Student: The starting design is a nanobody against an ATP-binding protein from the PVC group. How does it sit?

Target: MSTEPSKVFEKRFQNRLAELGHATEEAMHFIEENGIRGQAVYAVNLAIEEMATNILKYGYDDDAAHEIFLRMELYVGHLVVVLEDDGHEFNPLDAPAPNVSLSAEKRELGGLGICLVRKFAEQMRYERLNGRNRLTITIRC

Starting nanobody: EVQLVESGGGLVQAGGSLRLSCVASGITLGGGFNAWYRQPPGNERDWVATINRRGSMEADSVKGRFTVSRDNAKNTLYLQMNSLEPEDTATYYCWDDDSRIWGQGTLVTVSS

Structure prediction before any mutation:
Amino acid sequence: MSTEPSKVFEKRFQNRLAELGHATEEAMHFIEENGIRGQAVYAVNLAIEEMATNILKYGYDDDAAHEIFLRMELYVGHLVVVLEDDGHEFNPLDAPAPNVSLSAEKRELGGLGICLVRKFAEQMRYERLNGRNRLTITIRC
Amino acid sequence: EVQLVESGGGLVQAGGSLRLSCVASGITLGGGFNAWYRQPPGNERDWVATINRRGSMEADSVKGRFTVSRDNAKNTLYLQMNSLEPEDTATYYCWDDDSRIWGQGTLVTVSS
Repeated sequence: MSTEPSKVFEKRFQNRLAELGHATEEAMHFIEENGIRGQAVYAVNLAIEEMATNILKYGYDDDAAHEIFLRMELYVGHLVVVLEDDGHEFNPLDAPAPNVSLSAEKRELGGLGICLVRKFAEQMRYERLNGRNRLTITIRC
Repeated sequence: EVQLVESGGGLVQAGGSLRLSCVASGITLGGGFNAWYRQPPGNERDWVATINRRGSMEADSVKGRFTVSRDNAKNTLYLQMNSLEPEDTATYYCWDDDSRIWGQGTLVTVSS
């Protein structure tokens, strides 16, 4: 039985590093104001930064402005982070584990950042709907 | 030219301590996350600890015993390893995510 979240954060921002930085800062303030502490703070920060940076780096072939949507839902005992974008279809859960003998230029998308987020997350779910990628990450807190 | 160099490994008895260092040259640490991984003999390389500007996290198997830290002025990543166990025997590797490079590794051997 799922319950409603006690608090919700939402932010839309353009696919640029400065806007990602601002959105991330707002998101981190939200979790701190709501009493989230310890390793969950690090895990949320890593998840947002790594997954959104991948969207900026690999999601688009053009220089046009594209909107990224960040939502966080606070529940008893866990936080749900949702990222949506309209970039190229990319499921980070299908990314191969990095090979330690490969150079950085030859590595597949999804490097060590995605691997660490998967280790920290209680659950991750990807879907492609209506031309958008939606990544949902559950973090125990 | 561009490299991460780990040091501080060696032979230590169980219960002992070691401090590993990873000095970066040709790049600046702190642009992303930095990490320690380890590869036990005959096993896959496995995550030990990560650090970024917001904090750090250690694997459950080392939590409370190992502490990762970073000194940006010295461009150096550290791993303080306390209460070492034989199961901690491995080659330890430093990772810089921004530049996507590994160090060469430093061997830690923990004897019973």

Tutor: It lies against a mostly helical surface. Numbering sequentially along each chain, binder Phe33 in CDR1 rests among target Leu46, Leu112 and Leu116, with framework aromatics alongside. CDR2 covers target Tyr42 and Asn45, and CDR3 approaches target Lys57. All structures and outcomes here are computed, with no experimental confirmation.

Student: The first candidate puts aspartate in place of Asn52 and alanine in place of Arg53. Asn52 touches target Tyr42 and hydrogen-bonds to Asn45; Arg53 pairs with target Glu49. Is association less stable?

Tutor: Yes, it is predicted to be far less stable, with no reliable pose. Removing a positive charge and adding a negative one near Glu49 may be responsible.

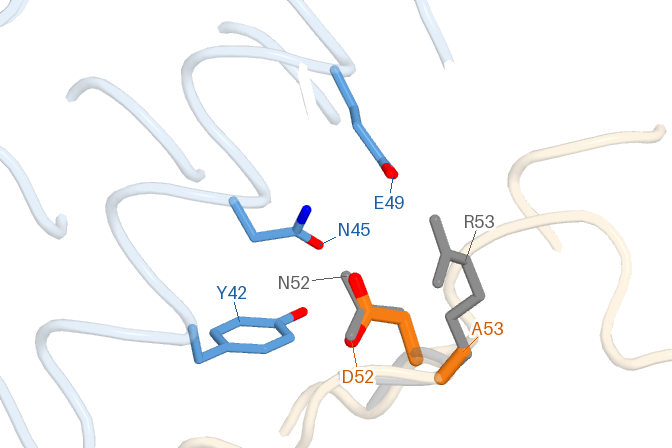
Aspartate 52 and alanine 53 overlaid on the earlier pose near Tyr42, Asn45 and Glu49, with old side chains gray, new ones orange and target residues blue. Throughout, dashed lines are the polar contacts of just the one model drawn; the description keeps to bonds found in a majority of the models.

Student: Briefly, glutamate in place of Arg100, which sits near the like-charged target Lys57?

Tutor: Essentially no predicted effect. Glutamate touches target Leu109 and hydrogen-bonds to Gly110's backbone, but these contacts don't earn it a place.

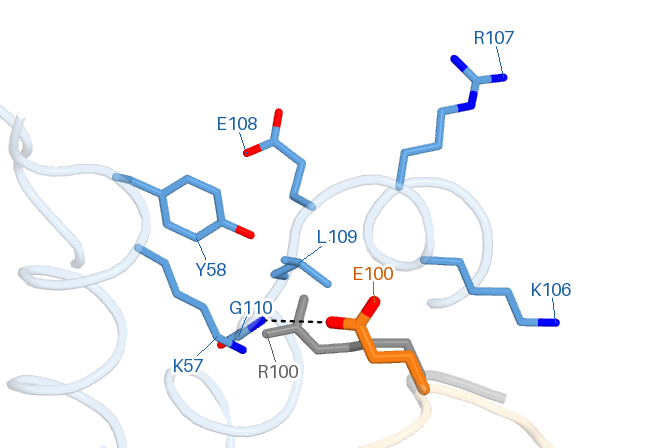
Glutamate replacing Arg100, with target Lys57, Leu109 and Gly110.

Student: Arg54 pairs with target Glu25 and leans on Met28 and Asn45, while Asp97 lies near target Glu50. With asparagine in place of Arg54 and arginine in place of Asp97, is the binder stronger, weaker or unchanged?

Tutor: Much weaker in the prediction, and its placement is uncertain. Losing Arg54's reach could matter, but the swaps can't be separated.

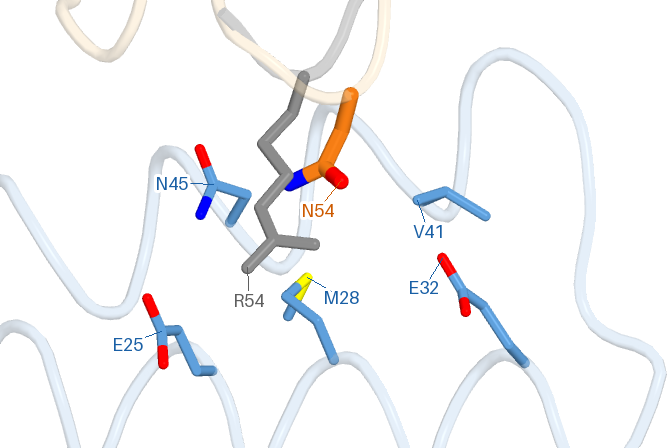
Asparagine replacing Arg54, with target Glu25, Met28 and Asn45.

Student: Does leucine in place of Phe33, with glutamate in place of Arg54, damage the interface? Besides the leucines, Phe33 touches target Glu50 and Gly113.

Tutor: Yes, predicted binding suffers badly, and no convincing pose emerges. Leucine offers less surface, and glutamate might repel Arg54's former partner, Glu25.

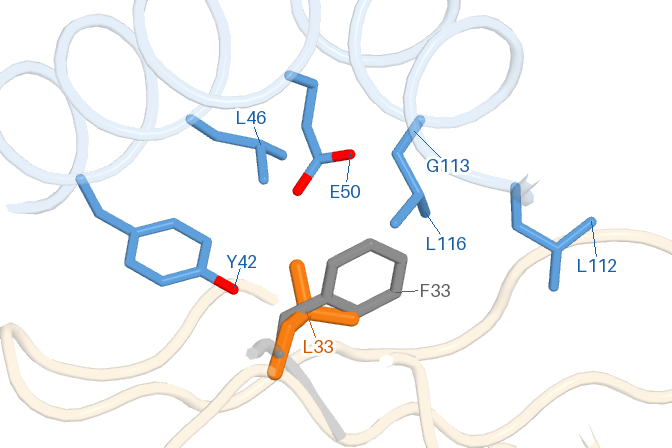
Leucine replacing Phe33, with target Leu46, Leu112 and Leu116.

Student: Met57 lies against target Gln39, Tyr42 and Phe120. Does aspartate in place of Met57 destabilize the association?

Tutor: Yes, the modelled association is far less stable, without a dependable pose. In this setting, a short, charged side chain apparently can't make up for methionine's packing.

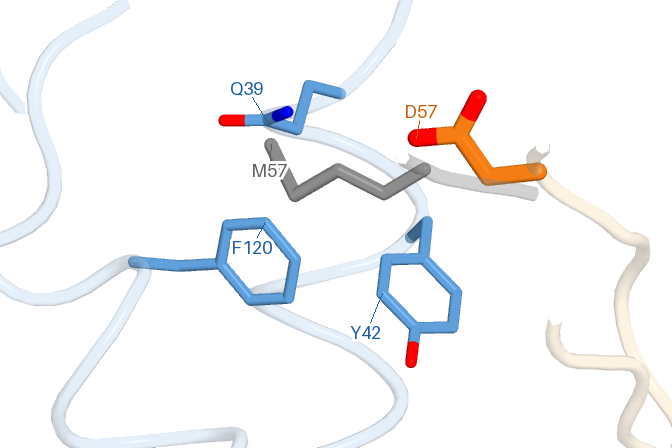
Aspartate replacing Met57, with target Gln39, Tyr42 and Phe120.

Student: What does leucine in place of Arg54, Glu25's partner, do to binding?

Tutor: It impairs predicted binding. Leucine still touches target Met28 and Asn45, but seems to offer nothing in return for the lost salt bridge.

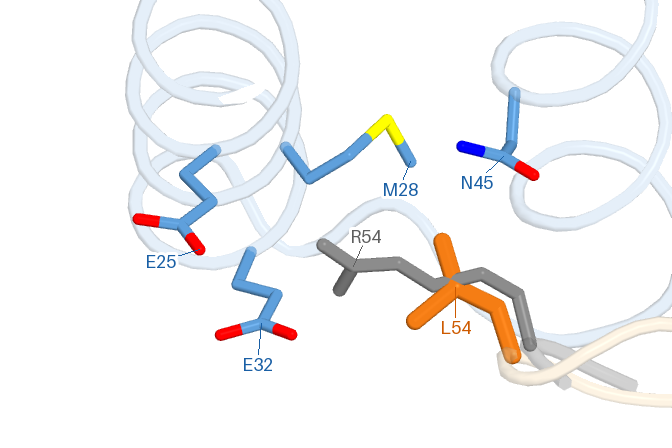
Leucine replacing Arg54, with target Glu25, Met28 and Asn45.

Student: Ser56 only grazes target Gln39 and Tyr42. Is methionine in place of Ser56 stronger, weaker or no change?

Tutor: No real change is predicted. Methionine grazes the same pair, suggesting a peripheral position. Elsewhere, binder Trp102 gains target Leu102, while binder Arg45 loses target Val100.

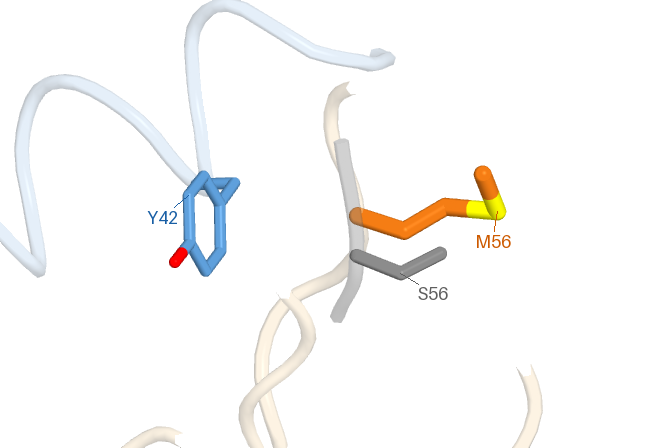
Methionine replacing Ser56, with target Tyr42.

Student: Take asparagine in place of Phe33, among the target leucines, and phenylalanine in place of Met57, beside target Phe120. Is the interface harmed?

Tutor: Yes, binding is expected to suffer greatly, and the pose is unresolved. A polar amide is a poor match for leucines, though the new ring may contribute too.

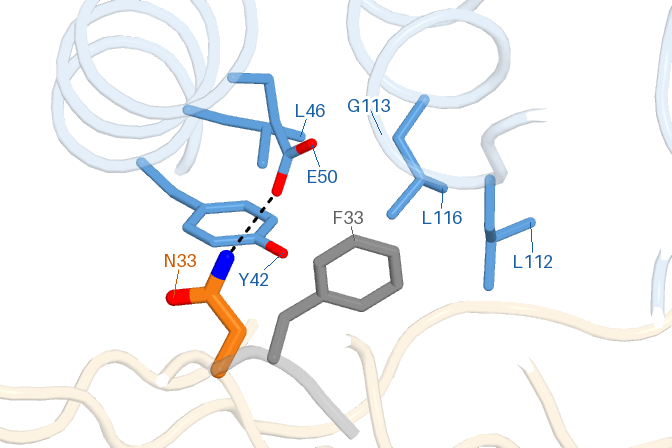
Asparagine replacing Phe33, with target Leu46, Leu112 and Leu116.

Student: Does leucine in place of Phe33 loosen the association when paired with histidine in place of Ser99, which has no steady target contact?

Tutor: Yes, predicted stability falls. Of Phe33's partners, leucine keeps only Leu46, and histidine finds no lasting contact. The missing ring is the likelier cause, though it isn't isolated.

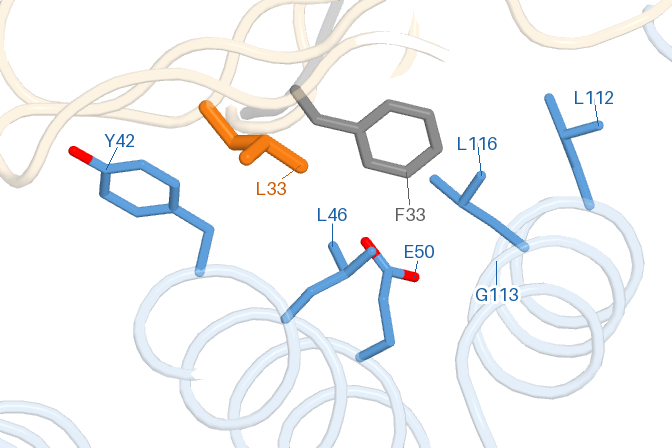
Leucine replacing Phe33, with target Leu46, Glu50, Leu112 and Leu116.

Student: And the effect of tyrosine in place of Met57, against target Gln39, Tyr42 and Phe120?

Tutor: It severely impairs predicted binding, leaving no trustworthy pose. A rigid ring may not fit where flexible methionine does. The start remains the best design so far.

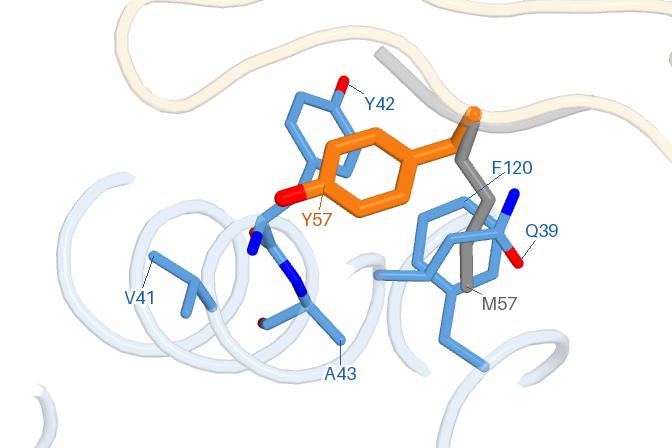
Tyrosine replacing Met57, overlaid on the earlier pose with target Gln39, Tyr42 and Phe120.

Student: How would you sort tyrosine in place of Arg54 with glutamate in place of Arg100, the positions near target Glu25 and Lys57?

Tutor: As a stronger predicted binder, and both swaps carry forward. Tyrosine touches target Met28, Val41 and Asn45, while glutamate merely brushes Lys57 and Lys106. Binder Arg53 loses its bridge to Glu49. Since the glutamate alone is neutral, tyrosine's broad ring probably drives the gain.

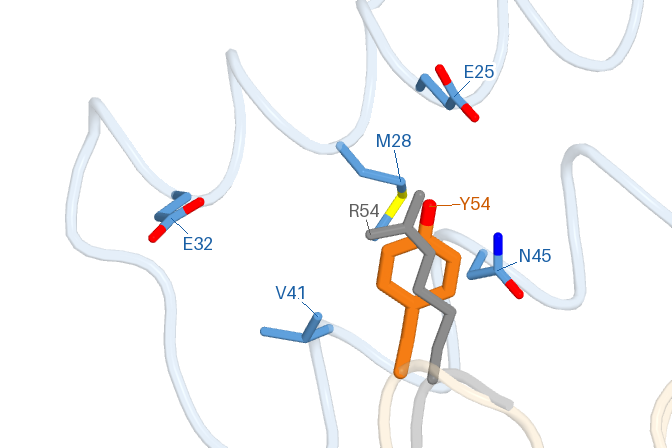
Tyrosine replacing Arg54, with target Met28, Val41 and Asn45.

Student: Gly55 skims target Tyr42, and Asp97 is near target Glu50. Do glutamate in place of Gly55 and serine in place of Asp97 hurt the interface?

Tutor: Yes, modelled binding suffers heavily. Glutamate meets target Gly38 and Tyr42, and serine hardly reaches Glu50. Those contacts don't explain the drop; perhaps the loop needs glycine's flexibility.

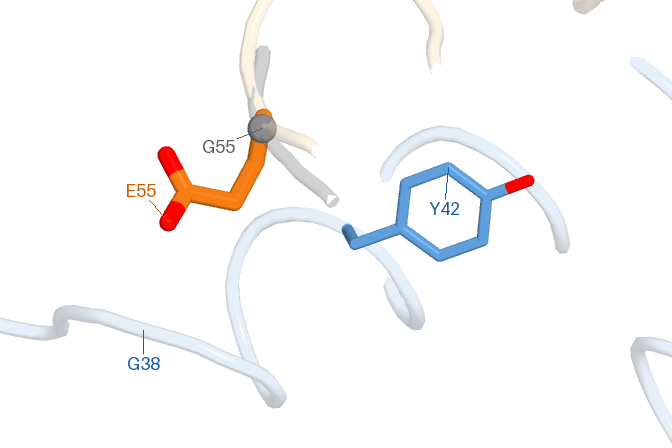
Glutamate replacing Gly55, with target Gly38 and Tyr42.

Student: Does valine in place of Asn52, giving up its hydrogen bond to target Asn45, make association less stable?

Tutor: No, it is predicted to become more stable, making this the best design so far. Valine nestles against target Tyr42, Asn45 and Leu46, and the backbones of binder Arg53 and Tyr54 now hydrogen-bond to Asn45. Better nonpolar packing and those bonds seem to outweigh the losses, which include binder Thr50's bond to Tyr42.

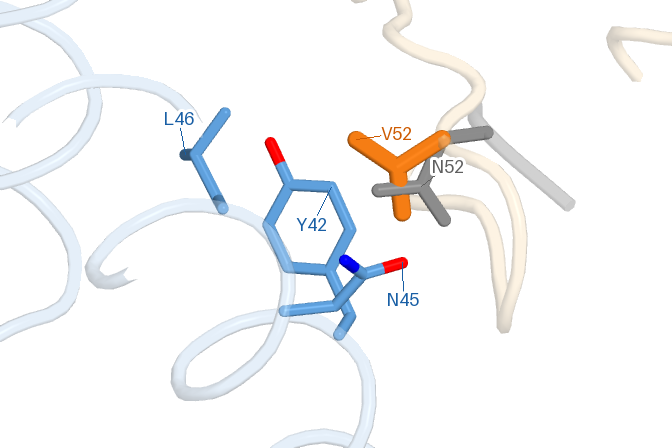
Valine replacing Asn52, with target Tyr42, Asn45 and Leu46.

Student: In short, what about asparagine in place of Tyr54, which covers target Met28 and Asn45?

Tutor: It sharply impairs predicted binding, and no clear pose survives. Asparagine is probably too small and polar to cover Met28.

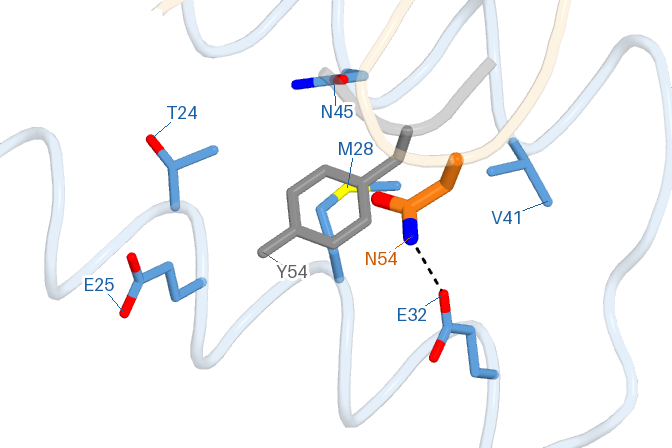
Asparagine replacing Tyr54, with target Met28, Val41 and Asn45.

Student: Now aspartate in place of Met57, beside target Tyr42 and Phe120, with leucine in place of Asp98, whose backbone bonds to target Lys57. Stronger, weaker or unchanged?

Tutor: Stronger, by prediction, and both swaps stay. Aspartate hydrogen-bonds to target Gln39, touches Tyr42 and forms a salt bridge with Lys119. Leucine reaches target Leu17 and Thr53, while binder Trp47 loses Lys119 and Phe120. The same aspartate fares badly in the starting design, so its value seems to depend on the leucine or the swaps adopted since.

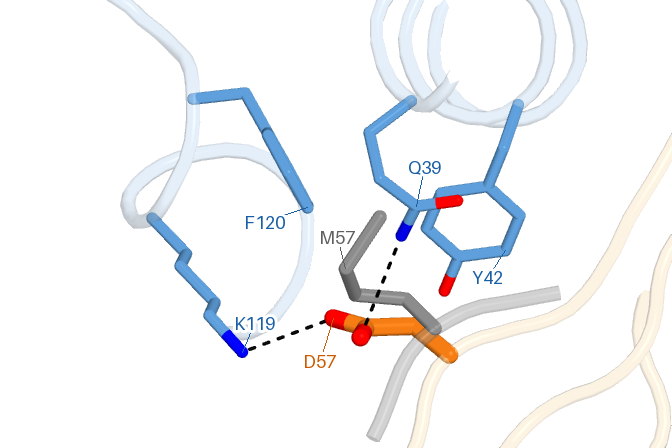
Aspartate replacing Met57, with target Gln39, Tyr42 and Lys119.

Student: Gly32 scarcely reaches target Glu49, and Val52 contacts target Tyr42, Asn45 and Leu46. Do tyrosine in place of Gly32 and asparagine in place of Val52 damage the interface?

Tutor: Yes, binding is expected to suffer. Tyrosine adds contacts with target Leu17, Glu49 and Thr53, and asparagine bonds to Tyr42's backbone and Asn45. But the Leu46 contact goes, as do the loop's backbone bonds to Asn45 and binder Asp57's bond to Gln39. Undoing the valine plausibly costs more than tyrosine offers.

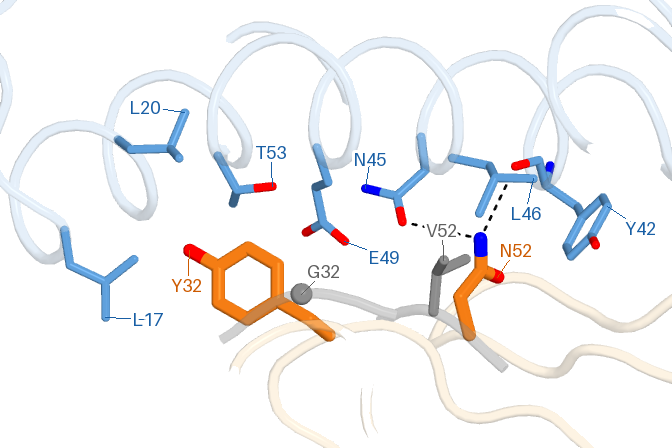
Asparagine replacing Val52 and tyrosine replacing Gly32, with target Leu17, Tyr42, Asn45 and Glu49.

Student: Binder Asp57 pairs with target Lys119, and Glu100 now pairs with target Lys57 and bonds to Tyr58. Do asparagine in place of Asp57 and tyrosine in place of Glu100 destabilize the complex?

Tutor: Yes, greatly, in the prediction. Asparagine keeps only Tyr42, and tyrosine rests on target Lys57 and Leu109. Both salt bridges vanish, a likely cause, though their shares are unknown.

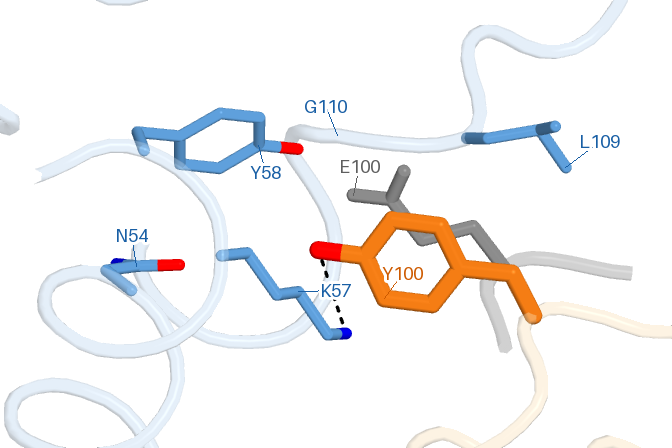
Tyrosine replacing Glu100, with target Lys57, Tyr58 and Leu109.

Student: Thr50 touches target Tyr42 and Leu116, and Val52 sits against target Leu46. What do tyrosine in place of Thr50 and lysine in place of Val52 do?

Tutor: They badly impair predicted binding, with no credible pose. Both are much larger and may crowd this snug region.

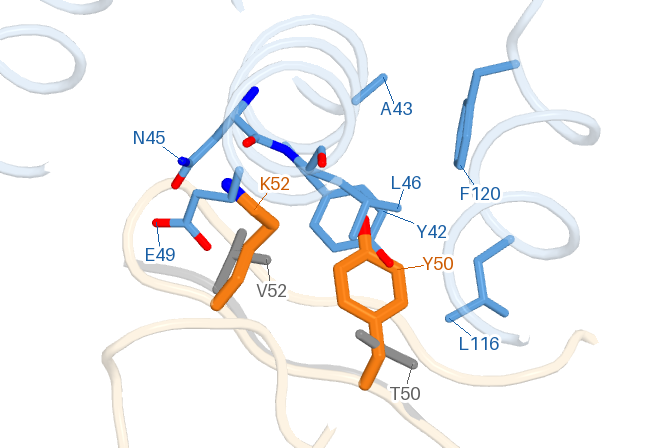
Lysine 52 and tyrosine 50 overlaid on the earlier pose, with target Tyr42, Leu46 and Leu116.

Student: Which design comes out best overall?

Tutor: The one carrying Val52, Tyr54, Asp57, Leu98 and Glu100. Its predicted binding is far better than the start's, and its interface is modelled with confidence.

Final nanobody: EVQLVESGGGLVQAGGSLRLSCVASGITLGGGFNAWYRQPPGNERDWVATIVRYGSDEADSVKGRFTVSRDNAKNTLYLQMNSLEPEDTATYYCWDDLSEIWGQGTLVTVSS

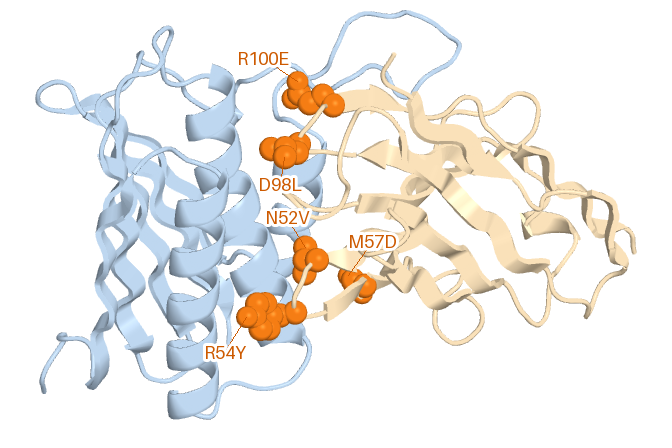
The final complex, with target pale blue, binder pale orange and changed side chains as orange spheres.

Student: So what does this target want from a binder?

Tutor: The predictions favor a nonpolar center: binder Phe33 over target Leu46, Leu112 and Leu116, flanked by the framework aromatics. In CDR2, they favor a compact hydrophobe at 52 against target Tyr42 and Leu46, and tyrosine at 54 over Met28, with backbone bonds to Asn45. Around that, they favor acids at binder 57 and 100, facing target Lys119 and Lys57, and leucine at 98 near target Leu17, though these gains come only in combination.

They disfavor small polar residues at 54 and rings at 57. With less certainty, since the swaps come paired, they also disfavor shrinking Phe33, enlarging Thr50, charging position 52, replacing Gly55 or Asp97, and removing both acids.